# A minibinder against a FAS1-like dehydratase domain

The surface this binder covers combines an exposed β-strand edge, two neighboring helical stretches and the loops beside them. It belongs to a FAS1-like dehydratase domain-containing protein from the Asgard group.

The target sequence is: MSEEKISKDLIGQDLGGKTFRIKKKKLLAFAESIGATQDKYLDPDDPIAHPAYANAYVFPALMKVNSAKDKNGKPLIKNLLKILHGGQGYRFPTDAPPIQDGDKIKTNAKIKNIEAKSNGMLVIDVEATSKIKKSKKDESKVGKTVCISDIGVIVMPGGW

The starting design, a 93-residue minibinder, is: MEEDETLNDFSPEDFGQIAKALNGKLDNYFKIEFETEDGEKEVLLAFFNKKDRLIVVVLILVNGKYEIVDKRVIPRKDLKKYPELLKVLGLKV

This is the structural model for those sequences.
């Protein structure tokens, strides 16, 4: 495999974003499905999102790594069946507002790091930032970051 | 007090698999790590045990040791009843 397809210039490549709509009954259903016990996630009138629910509103944006481009504007990943997803981590800023019914979350993803390994694997670190795009209950939340996430993506030899 | 014995839902093998998942040594599992706004480190793990039941567990890191704070055990045949969990885990049934 030629290294000239992979360059540090790809770091920071904007992969685009996705908007996700928050609905109260889905917040409640998720919290109950994992056995959550804290009242703030189970309030029938105004639950807030459990932290683990982040995968629901972040993952669609992280999947935009499938459309990443090399330096020539060509698809970086040639065979999507060769993709393995690594670990995921979510960080919630200290001043993050609660996520509530009627919020729209915009998540944008970018390449944070990329490395071609000697064993032929391509390792891509993707960072996503989720912000309140709209809020029916509290417009002062709009524009604030609610979650910063990282996912490792591994492309097997032959897939890139 | 009477609910302290609900931990009997996990077998000794299930606890062993949880420990392996926390250390990245389980072959087929789902893991989300998150740090809350208060700085607490938590992990959600999900995997199928040897009896084909989905183990879902939330753990919190306290003084260098993980403690279980939430759990659910779901037979595979019942997973369709939990669509939001399936969405978060990326599972299809």
């Amino acid at each position: 495999m030629s290294e000239e397809k992979i360059s540090k210039d790809l770091i920071g490549q904007d992969l685009g974003g996705k908007t996700f709509r928050i609905k109260k009954k889905k917040l409640l259903a998720f919290a109950e499905s994992i056995g959550a016990t804290q009242d703030k996630y189970l309030d029938p009138d105004d639950p807030i999102a459990h932290p683990a629910y982040a995968n629901a509103y972040v993952f669609p944006a992280l999947m935009k790594v499938n459309s990443a481009k090399d330096k020539n504007g060509k698809p970086l990943i040639k065979n999507l069946l060769k993709i393995l997803h690594g670990g995921q981590g979510y960080r919630f800023p200290t001043d993050a507002p609660p996520i509530q019914d009627g919020d729209k979350i915009k998540t944008n993803a970018k390449i944070k790091n990329i490395e071609a390994k000697s064993n032929g694997m391509l390792v891509i670190d993707v960072e996503a930032t989720s912000k309140i795009k709209k809020s029916k209950k509290d417009e002062s939340k709009v524009g604030k970051t609610v979650c910063i996430s990282d996912i490792g993506v591994i492309v097997m030899p032959g897939g890139w | 007090m009477e609910e302290d014995e609900t931990l009997n839902d996990f077998s000794p093998e299930d606890f062993g698999q949880i420990a392996k998942a926390l250390n990245g040594k389980l072959d087929n599992y789902f893991k989300i790590e998150f740090e809350t706004e208060d700085g607490e480190k938590e992990v959600l793990l999900a995997f199928f045990n040897k009896k084909d039941r989905l183990i879902v567990v939330v753990l919190i890191l306290v003084n260098g040791k993980y403690e279980i704070v939430d759990k659910r055990v779901i037979p595979r045949k019942d997973l369709k009843k939990y669509p939001e969990l399936l969405k978060v885990l990326g599972l299809k049934v």

All structures and outcomes here are computer predictions, and none is a laboratory measurement.

At the start, the binder's first strand pairs with the backbone of target Gln88, Tyr90 and Phe92. Its other strands cover the region around target Ile34, and its third helix lies against target Phe30, Tyr53 and Ala56. In each round a script edits the running best binder, and the variant is compared with that design.

## The third helix and second strand

Round 1 makes Glu84→Asp in the binder's third helix, and the design ranks far worse. Glutamate lies against target Lys26 and Phe30 and hydrogen-bonds to Tyr53. Aspartate, one methylene shorter, forms a salt bridge with target Lys26 but gives up the hydrogen bond and the Phe30 contact, while binder Val88 parts from target Tyr53. Since the charge is unchanged, reach seems to matter.

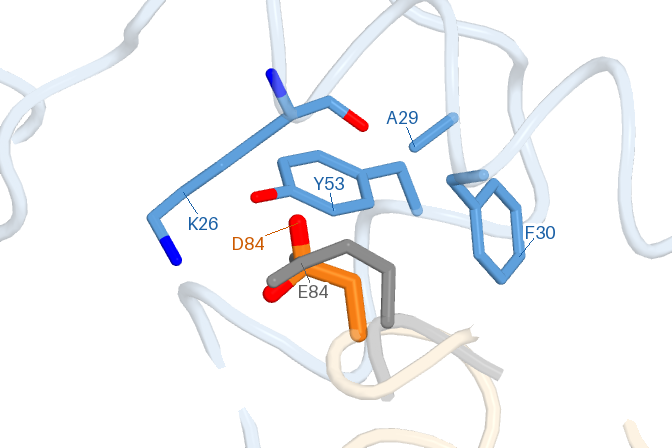
Glu84→Asp, with the old side chain gray, the new one orange, and target Lys26, Ala29, Phe30 and Tyr53 blue. Throughout, dashed lines are the polar contacts of just the one model drawn; a bond that most other predictions lack is treated as absent in the text.

In round 2, Leu44→Asp in the second strand is predicted to diminish binding greatly. Leucine rests on target Ile34 and Ala52, whereas the aspartate variant cannot be placed reliably on the target. A carboxylate is costly to remove from water, and this nonpolar patch probably offers nothing in return.

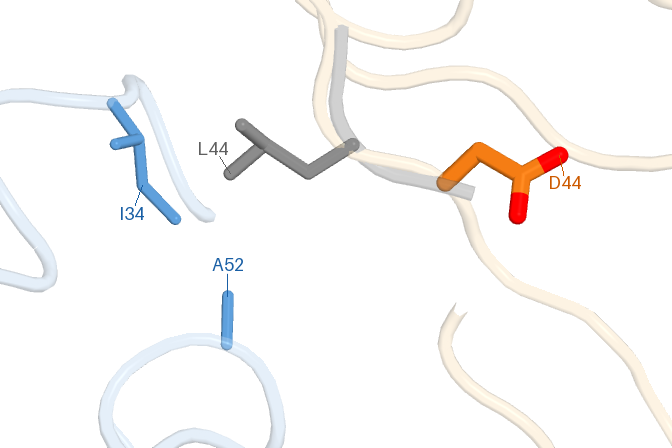
Leu44→Asp beside target Ile34 and Ala52.

Round 3 tries Glu84→Tyr, which is computed to be strongly unfavorable. No dependable arrangement of the complex emerges, so there are no new contacts to inspect. The rigid ring may be unable to fit between target Lys26 and Phe30 while supplying glutamate's hydrogen bond to Tyr53. The starting design remains the running best.

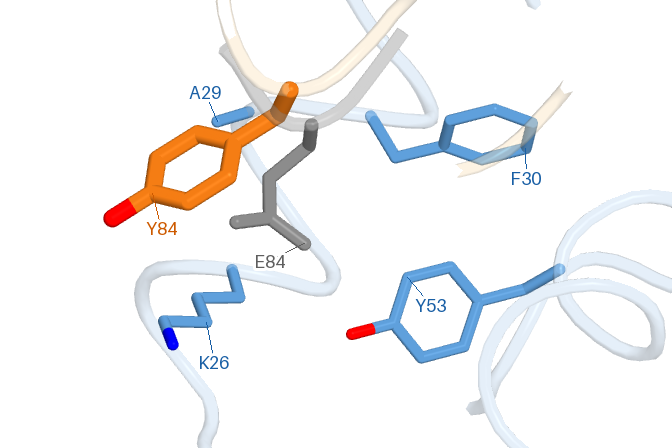
Glu84→Tyr with target Lys26, Ala29, Phe30 and Tyr53.

## Around target Ser33 and Ile34

With Tyr82→His, in the loop before the third helix, round 4 ranks better. Tyrosine only leans on target Ser33; histidine keeps that contact and adds a hydrogen bond. Its ring nitrogens sit closer to the backbone than tyrosine's hydroxyl does, which plausibly suits a small polar partner nearby. His82 is carried forward.

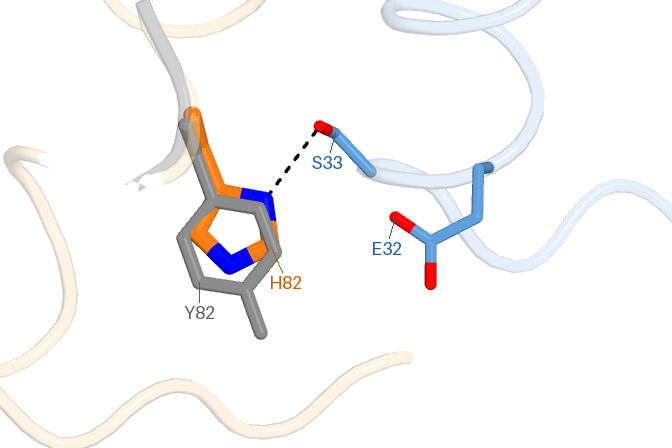
Tyr82→His near target Glu32 and Ser33.

Round 5 introduces Leu44→Trp and ranks far worse. In the running best the leucine touches target Ala52, but with tryptophan the binder's placement becomes uncertain. The indole is probably too bulky. Taken with the aspartate result, this suggests that the site selects for size as well as hydrophobicity, and leucine stays.

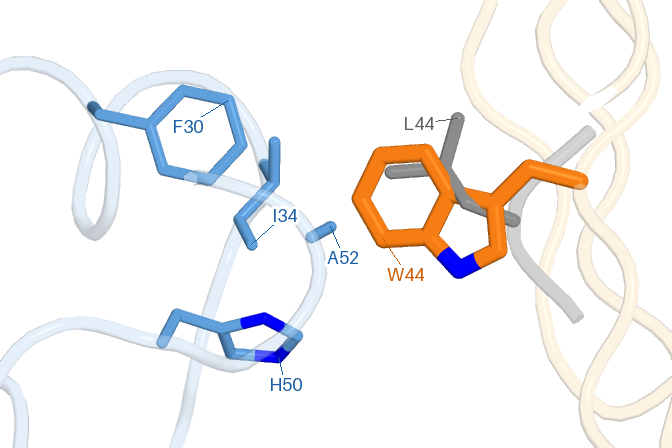
Leu44→Trp among target Phe30, Ile34, His50 and Ala52.

In round 6, Asp70→Leu on the fourth strand is predicted to diminish binding sharply. Aspartate sits over target Gly35 and Ala36 and hydrogen-bonds to the backbone and side chain of Thr37. Leucine covers the same loop and reaches target Ile34, but its side chain cannot form hydrogen bonds. Binder Leu44 and Val56 also lose their nonpolar contacts, and the strand pairing opens at target Phe92. Added hydrophobic surface apparently cannot replace a polar anchor here.

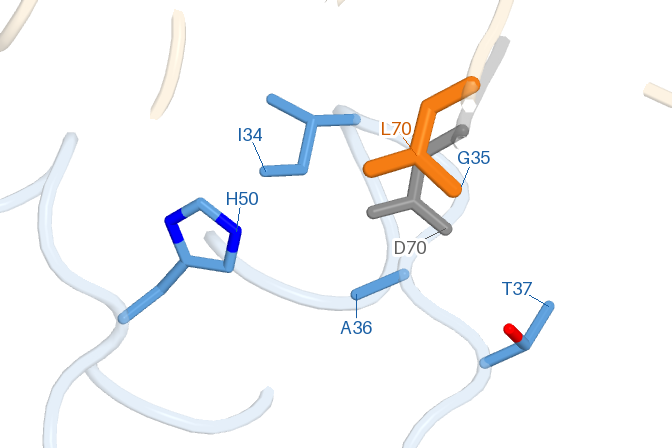
Asp70→Leu with target Ile34, Gly35, Ala36, Thr37 and His50.

## The C-terminal loop

Round 7 makes Gly90→Lys, which is predicted to boost binding. Glycine has no lasting contact with the target. Lysine lies against target Phe59 and hydrogen-bonds to the backbone of Asn55, although binder Leu44 slips off target Ala52. The methylenes of a lysine can cover an aromatic ring while its charged tip stays in water, so the gain may come from extending the interface. Lys90 joins the running best.

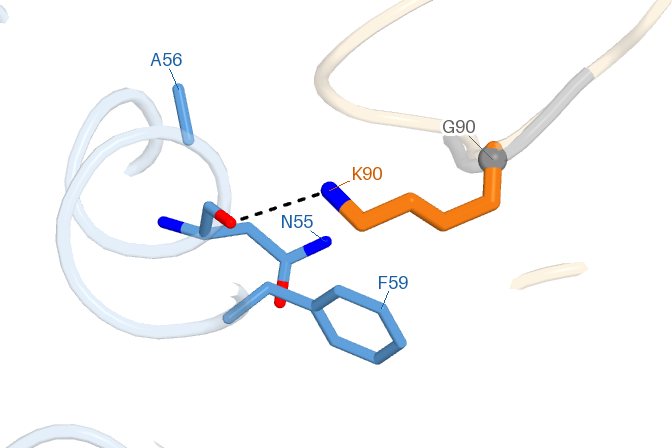
Gly90→Lys beside target Asn55, Ala56 and Phe59.

## The first strand and positions around the fold

Round 8 combines Ile32→His + Lys71→Ser + Glu84→Gln and ranks far worse. Beforehand, binder Ile32 in the first strand rests on target Asn55 and Tyr90, binder Lys71 in the fourth only grazes target Ile34 and Gly35, and binder Glu84 bonds to target Tyr53. Afterward there is no trustworthy picture of the complex. Losing a hydrophobic contact or a carboxylate could each matter, but the effects cannot be separated, and all three edits are dropped.

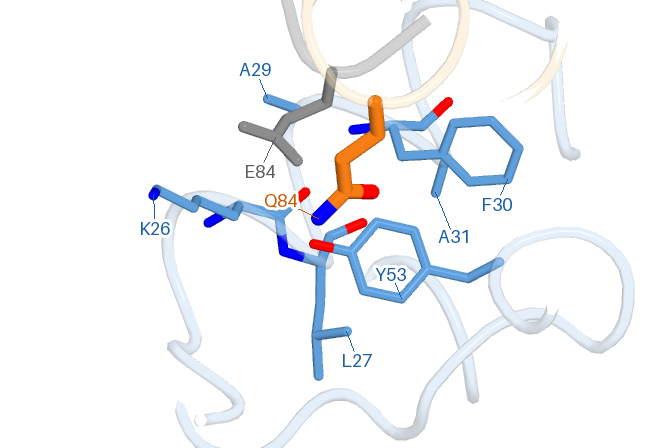
Glu84→Gln, with the variant laid onto the earlier design's pose, near target Lys26, Phe30 and Tyr53.

Glu33→Arg, in round 9, is computed to be highly unfavorable. The glutamate's backbone pairs with target Gln88 and Tyr90, whereas the arginine's pairs with Tyr90 and Phe92, and the residue touches target Arg91. The binder shifts, so that its Phe30 takes over from its Ile32 against target Asn55 and Tyr90. This looks like a slip in strand register: even where the contacts run through the backbone, the side chain may influence which alignment forms.

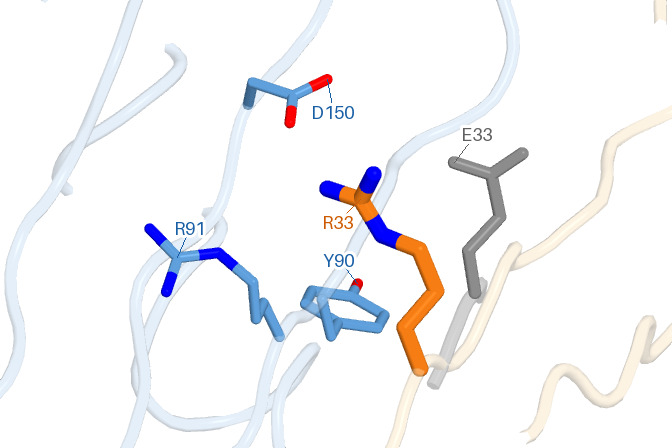
Glu33→Arg, with the old binder laid onto the new pose, beside target Tyr90, Arg91 and Asp150.

Round 10 places Lys25→Ser in a binder loop, and the design ranks far worse. Neither residue holds a steady contact with the target, so the interface does not explain the result. An effect on the binder's own fold is possible. Lys25 is retained.

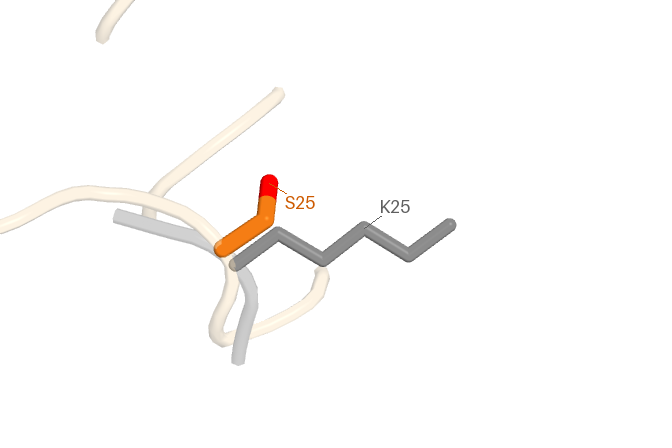
Lys25→Ser, with no target residue close enough to be drawn.

Round 11 brings Phe34→Tyr + Arg72→Lys + Val73→Ile, a set computed to be favorable. In the first strand, tyrosine keeps phenylalanine's seat on target Pro51, Ala52 and Tyr90. In the fourth, lysine preserves arginine's hydrogen bond to the backbone of target Glu32 and its contact with Ile34, and also touches Ser33 and Gly35. Binder position 73 has no steady partner on the target before or after. Elsewhere, binder Leu44 regains target Ala52, and binder Glu33 loses its pairing with target Gln88. All three edits are carried forward, though this round alone cannot divide the credit.

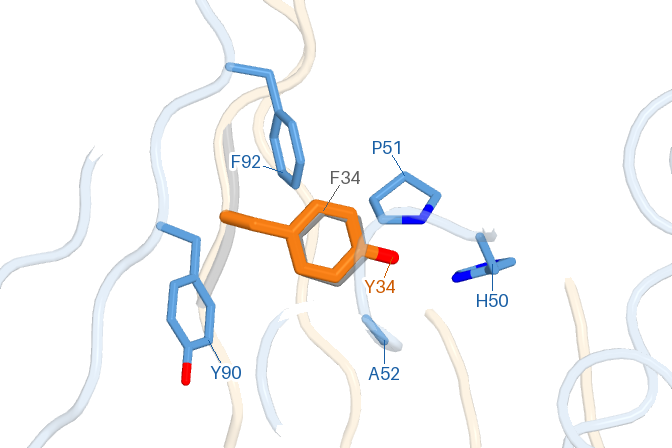
Phe34→Tyr among target His50, Pro51, Ala52, Tyr90 and Phe92.

## The loops flanking the third helix

In round 12, Lys90→Arg ranks about the same. Arginine stays on target Phe59 but lacks lysine's hydrogen bond to the Asn55 backbone, which suggests that this bond contributes little. The running best keeps lysine.

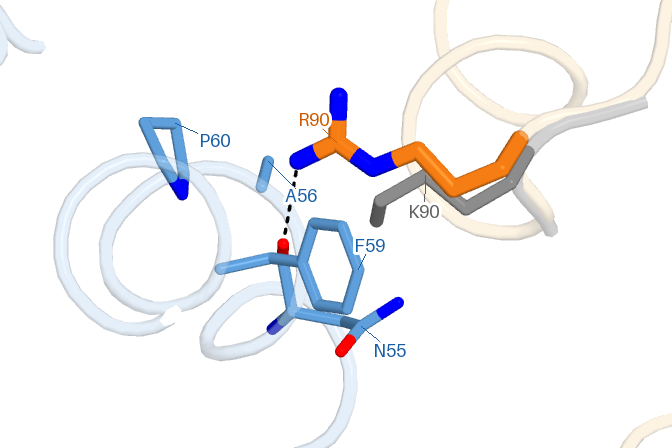
Lys90→Arg with target Asn55, Ala56, Phe59 and Pro60.

Round 13 tries His82→Ser, which is predicted to diminish binding greatly. Histidine touches target Ser33 and hydrogen-bonds to it, while the new serine only brushes it and is probably too short to do more. Across the interface, binder Glu35 loses its pairing with target Phe92, and binder Glu37 leaves target Phe92 and Thr94. Polarity alone does not seem to be enough.

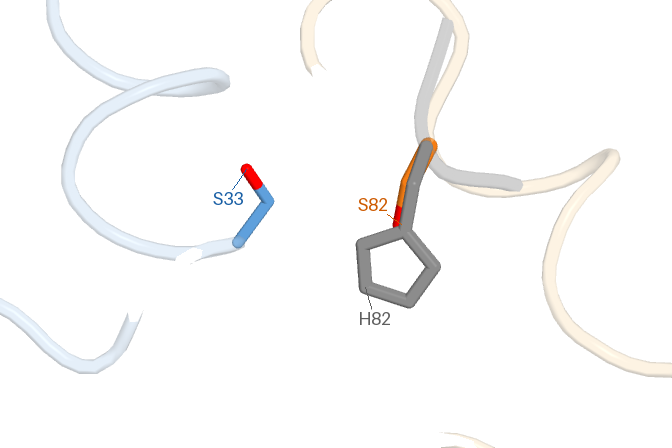
His82→Ser opposite target Ser33.

## The fourth strand and the paired edge

Round 14 makes the reversal Lys72→Arg and ranks worse. Arginine still bonds to the backbone of target Glu32 and touches Ser33 and Ile34, but the Gly35 contact goes, as does that between binder Glu37 and target Phe92. This isolates one edit from round 11 and supports a contribution from lysine, whose smaller tip may fit the end of the target helix more closely. Lys72 stays.

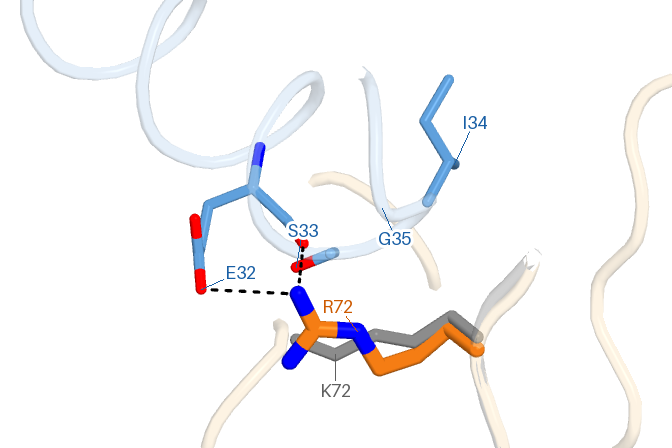
Lys72→Arg along target Glu32, Ser33, Ile34 and Gly35.

In round 15, Glu33→Asn + Glu37→Phe + Asp70→Gln is computed to be strongly unfavorable. The backbone at binder position 33, previously paired with target Tyr90, now also pairs with Phe92. Binder Phe30 moves onto the target as binder Ile32 and Tyr34 lose contacts, recalling the apparent slip in round 9. The new loop phenylalanine gives up glutamate's contacts with target Phe92 and Thr94, and glutamine bonds to the backbone of target Ile34 and Gly35 instead of Thr37. No single edit can be blamed, and none is kept.

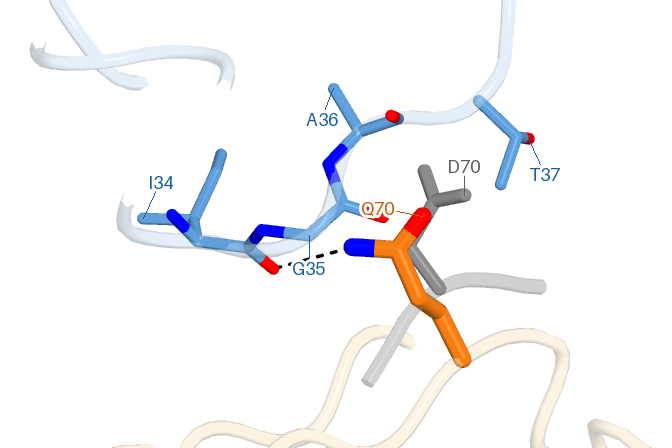
Asp70→Gln beside target Ile34, Gly35, Ala36 and Thr37.

## Around target Asn55

Lys90→Tyr, in round 16, leaves predicted binding essentially unchanged. Tyrosine keeps the contact with target Phe59 and the bond to the Asn55 backbone, and adds packing and a further hydrogen bond at Asn55. Lysine, arginine and tyrosine differ in charge or bonding, yet all cover target Phe59, making that the likeliest source of their advantage over glycine. Lysine remains in place.

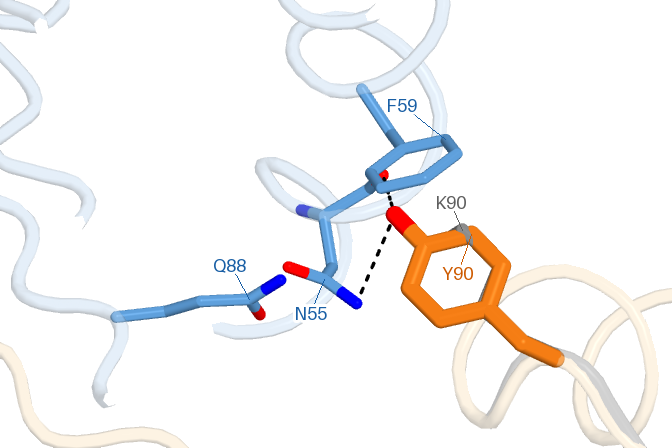
Lys90→Tyr near target Asn55, Phe59 and Gln88.

Round 17 makes Val88→Ala in the third helix, and the variant ranks far worse. Valine nestles against target Phe30 and Tyr53. Alanine keeps the Phe30 contact and the backbone hydrogen bond to target Asn55, but touches Ala56 in place of Tyr53. Binder Glu35 also loses its pairing with target Tyr90 and Phe92, and a new salt bridge between binder Glu37 and target Lys40 does not compensate. Valine's branched side chain may help seat the whole binder.

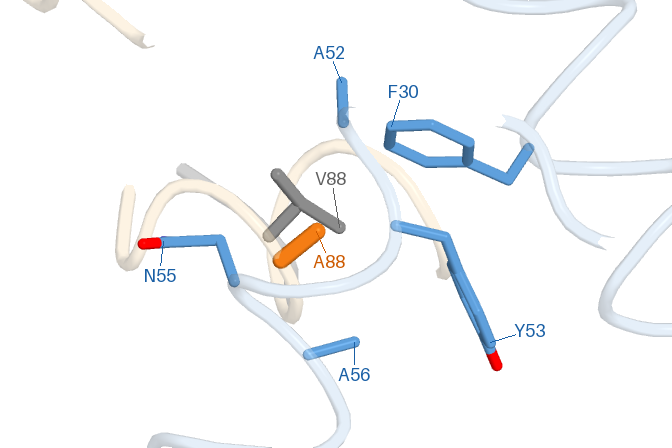
Val88→Ala among target Phe30, Ala52, Tyr53, Asn55 and Ala56.

## The whole interface

The overall best is the design from round 11, which carries Phe34→Tyr + Arg72→Lys + Val73→Ile + Tyr82→His + Gly90→Lys. It ranks far better than the start, and its interface is predicted with confidence.

Its sequence is: MEEDETLNDFSPEDFGQIAKALNGKLDNYFKIEYETEDGEKEVLLAFFNKKDRLIVVVLILVNGKYEIVDKKIIPRKDLKKHPELLKVLKLKV

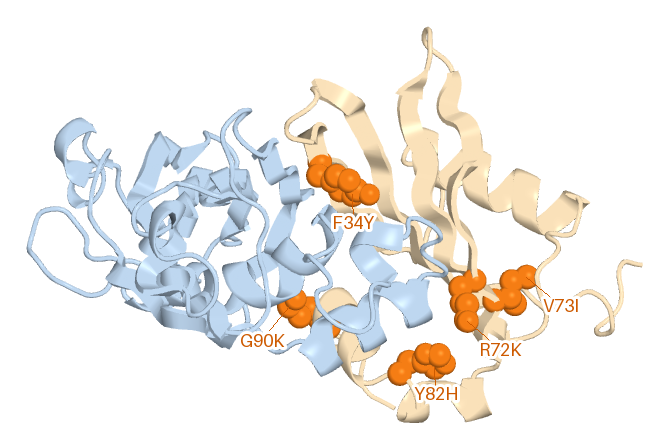
The final complex, with the target pale blue, the binder pale orange and the side chains that differ from the start as orange spheres.

The predictions favor a binder whose first strand pairs with target Tyr90 and Phe92 through Glu33 and Glu35, with Ile32 and an aromatic ring at position 34 packed alongside. Both variants that replace binder Glu33 appear to disturb that register. In the nonpolar center they favor medium-sized aliphatic side chains: binder Leu44 over target Ile34 and Ala52, and binder Val88 against target Phe30 and Tyr53.

Around this center, the predictions favor polar side chains of a particular reach: binder Asp70 for target Thr37, binder Lys72 for the backbone of target Glu32, binder His82 for target Ser33, and binder Glu84 for target Tyr53. Binder position 90 is more permissive and seems mainly to need a side chain long enough to cover target Phe59.

On the binder, they disfavor a carboxylate or a bulky ring at 44, leucine at 70, a ring at 84, and shortened side chains at 82, 84 or 88. They also favor keeping Lys25, a reminder that a residue with no steady target contact is not necessarily free to change.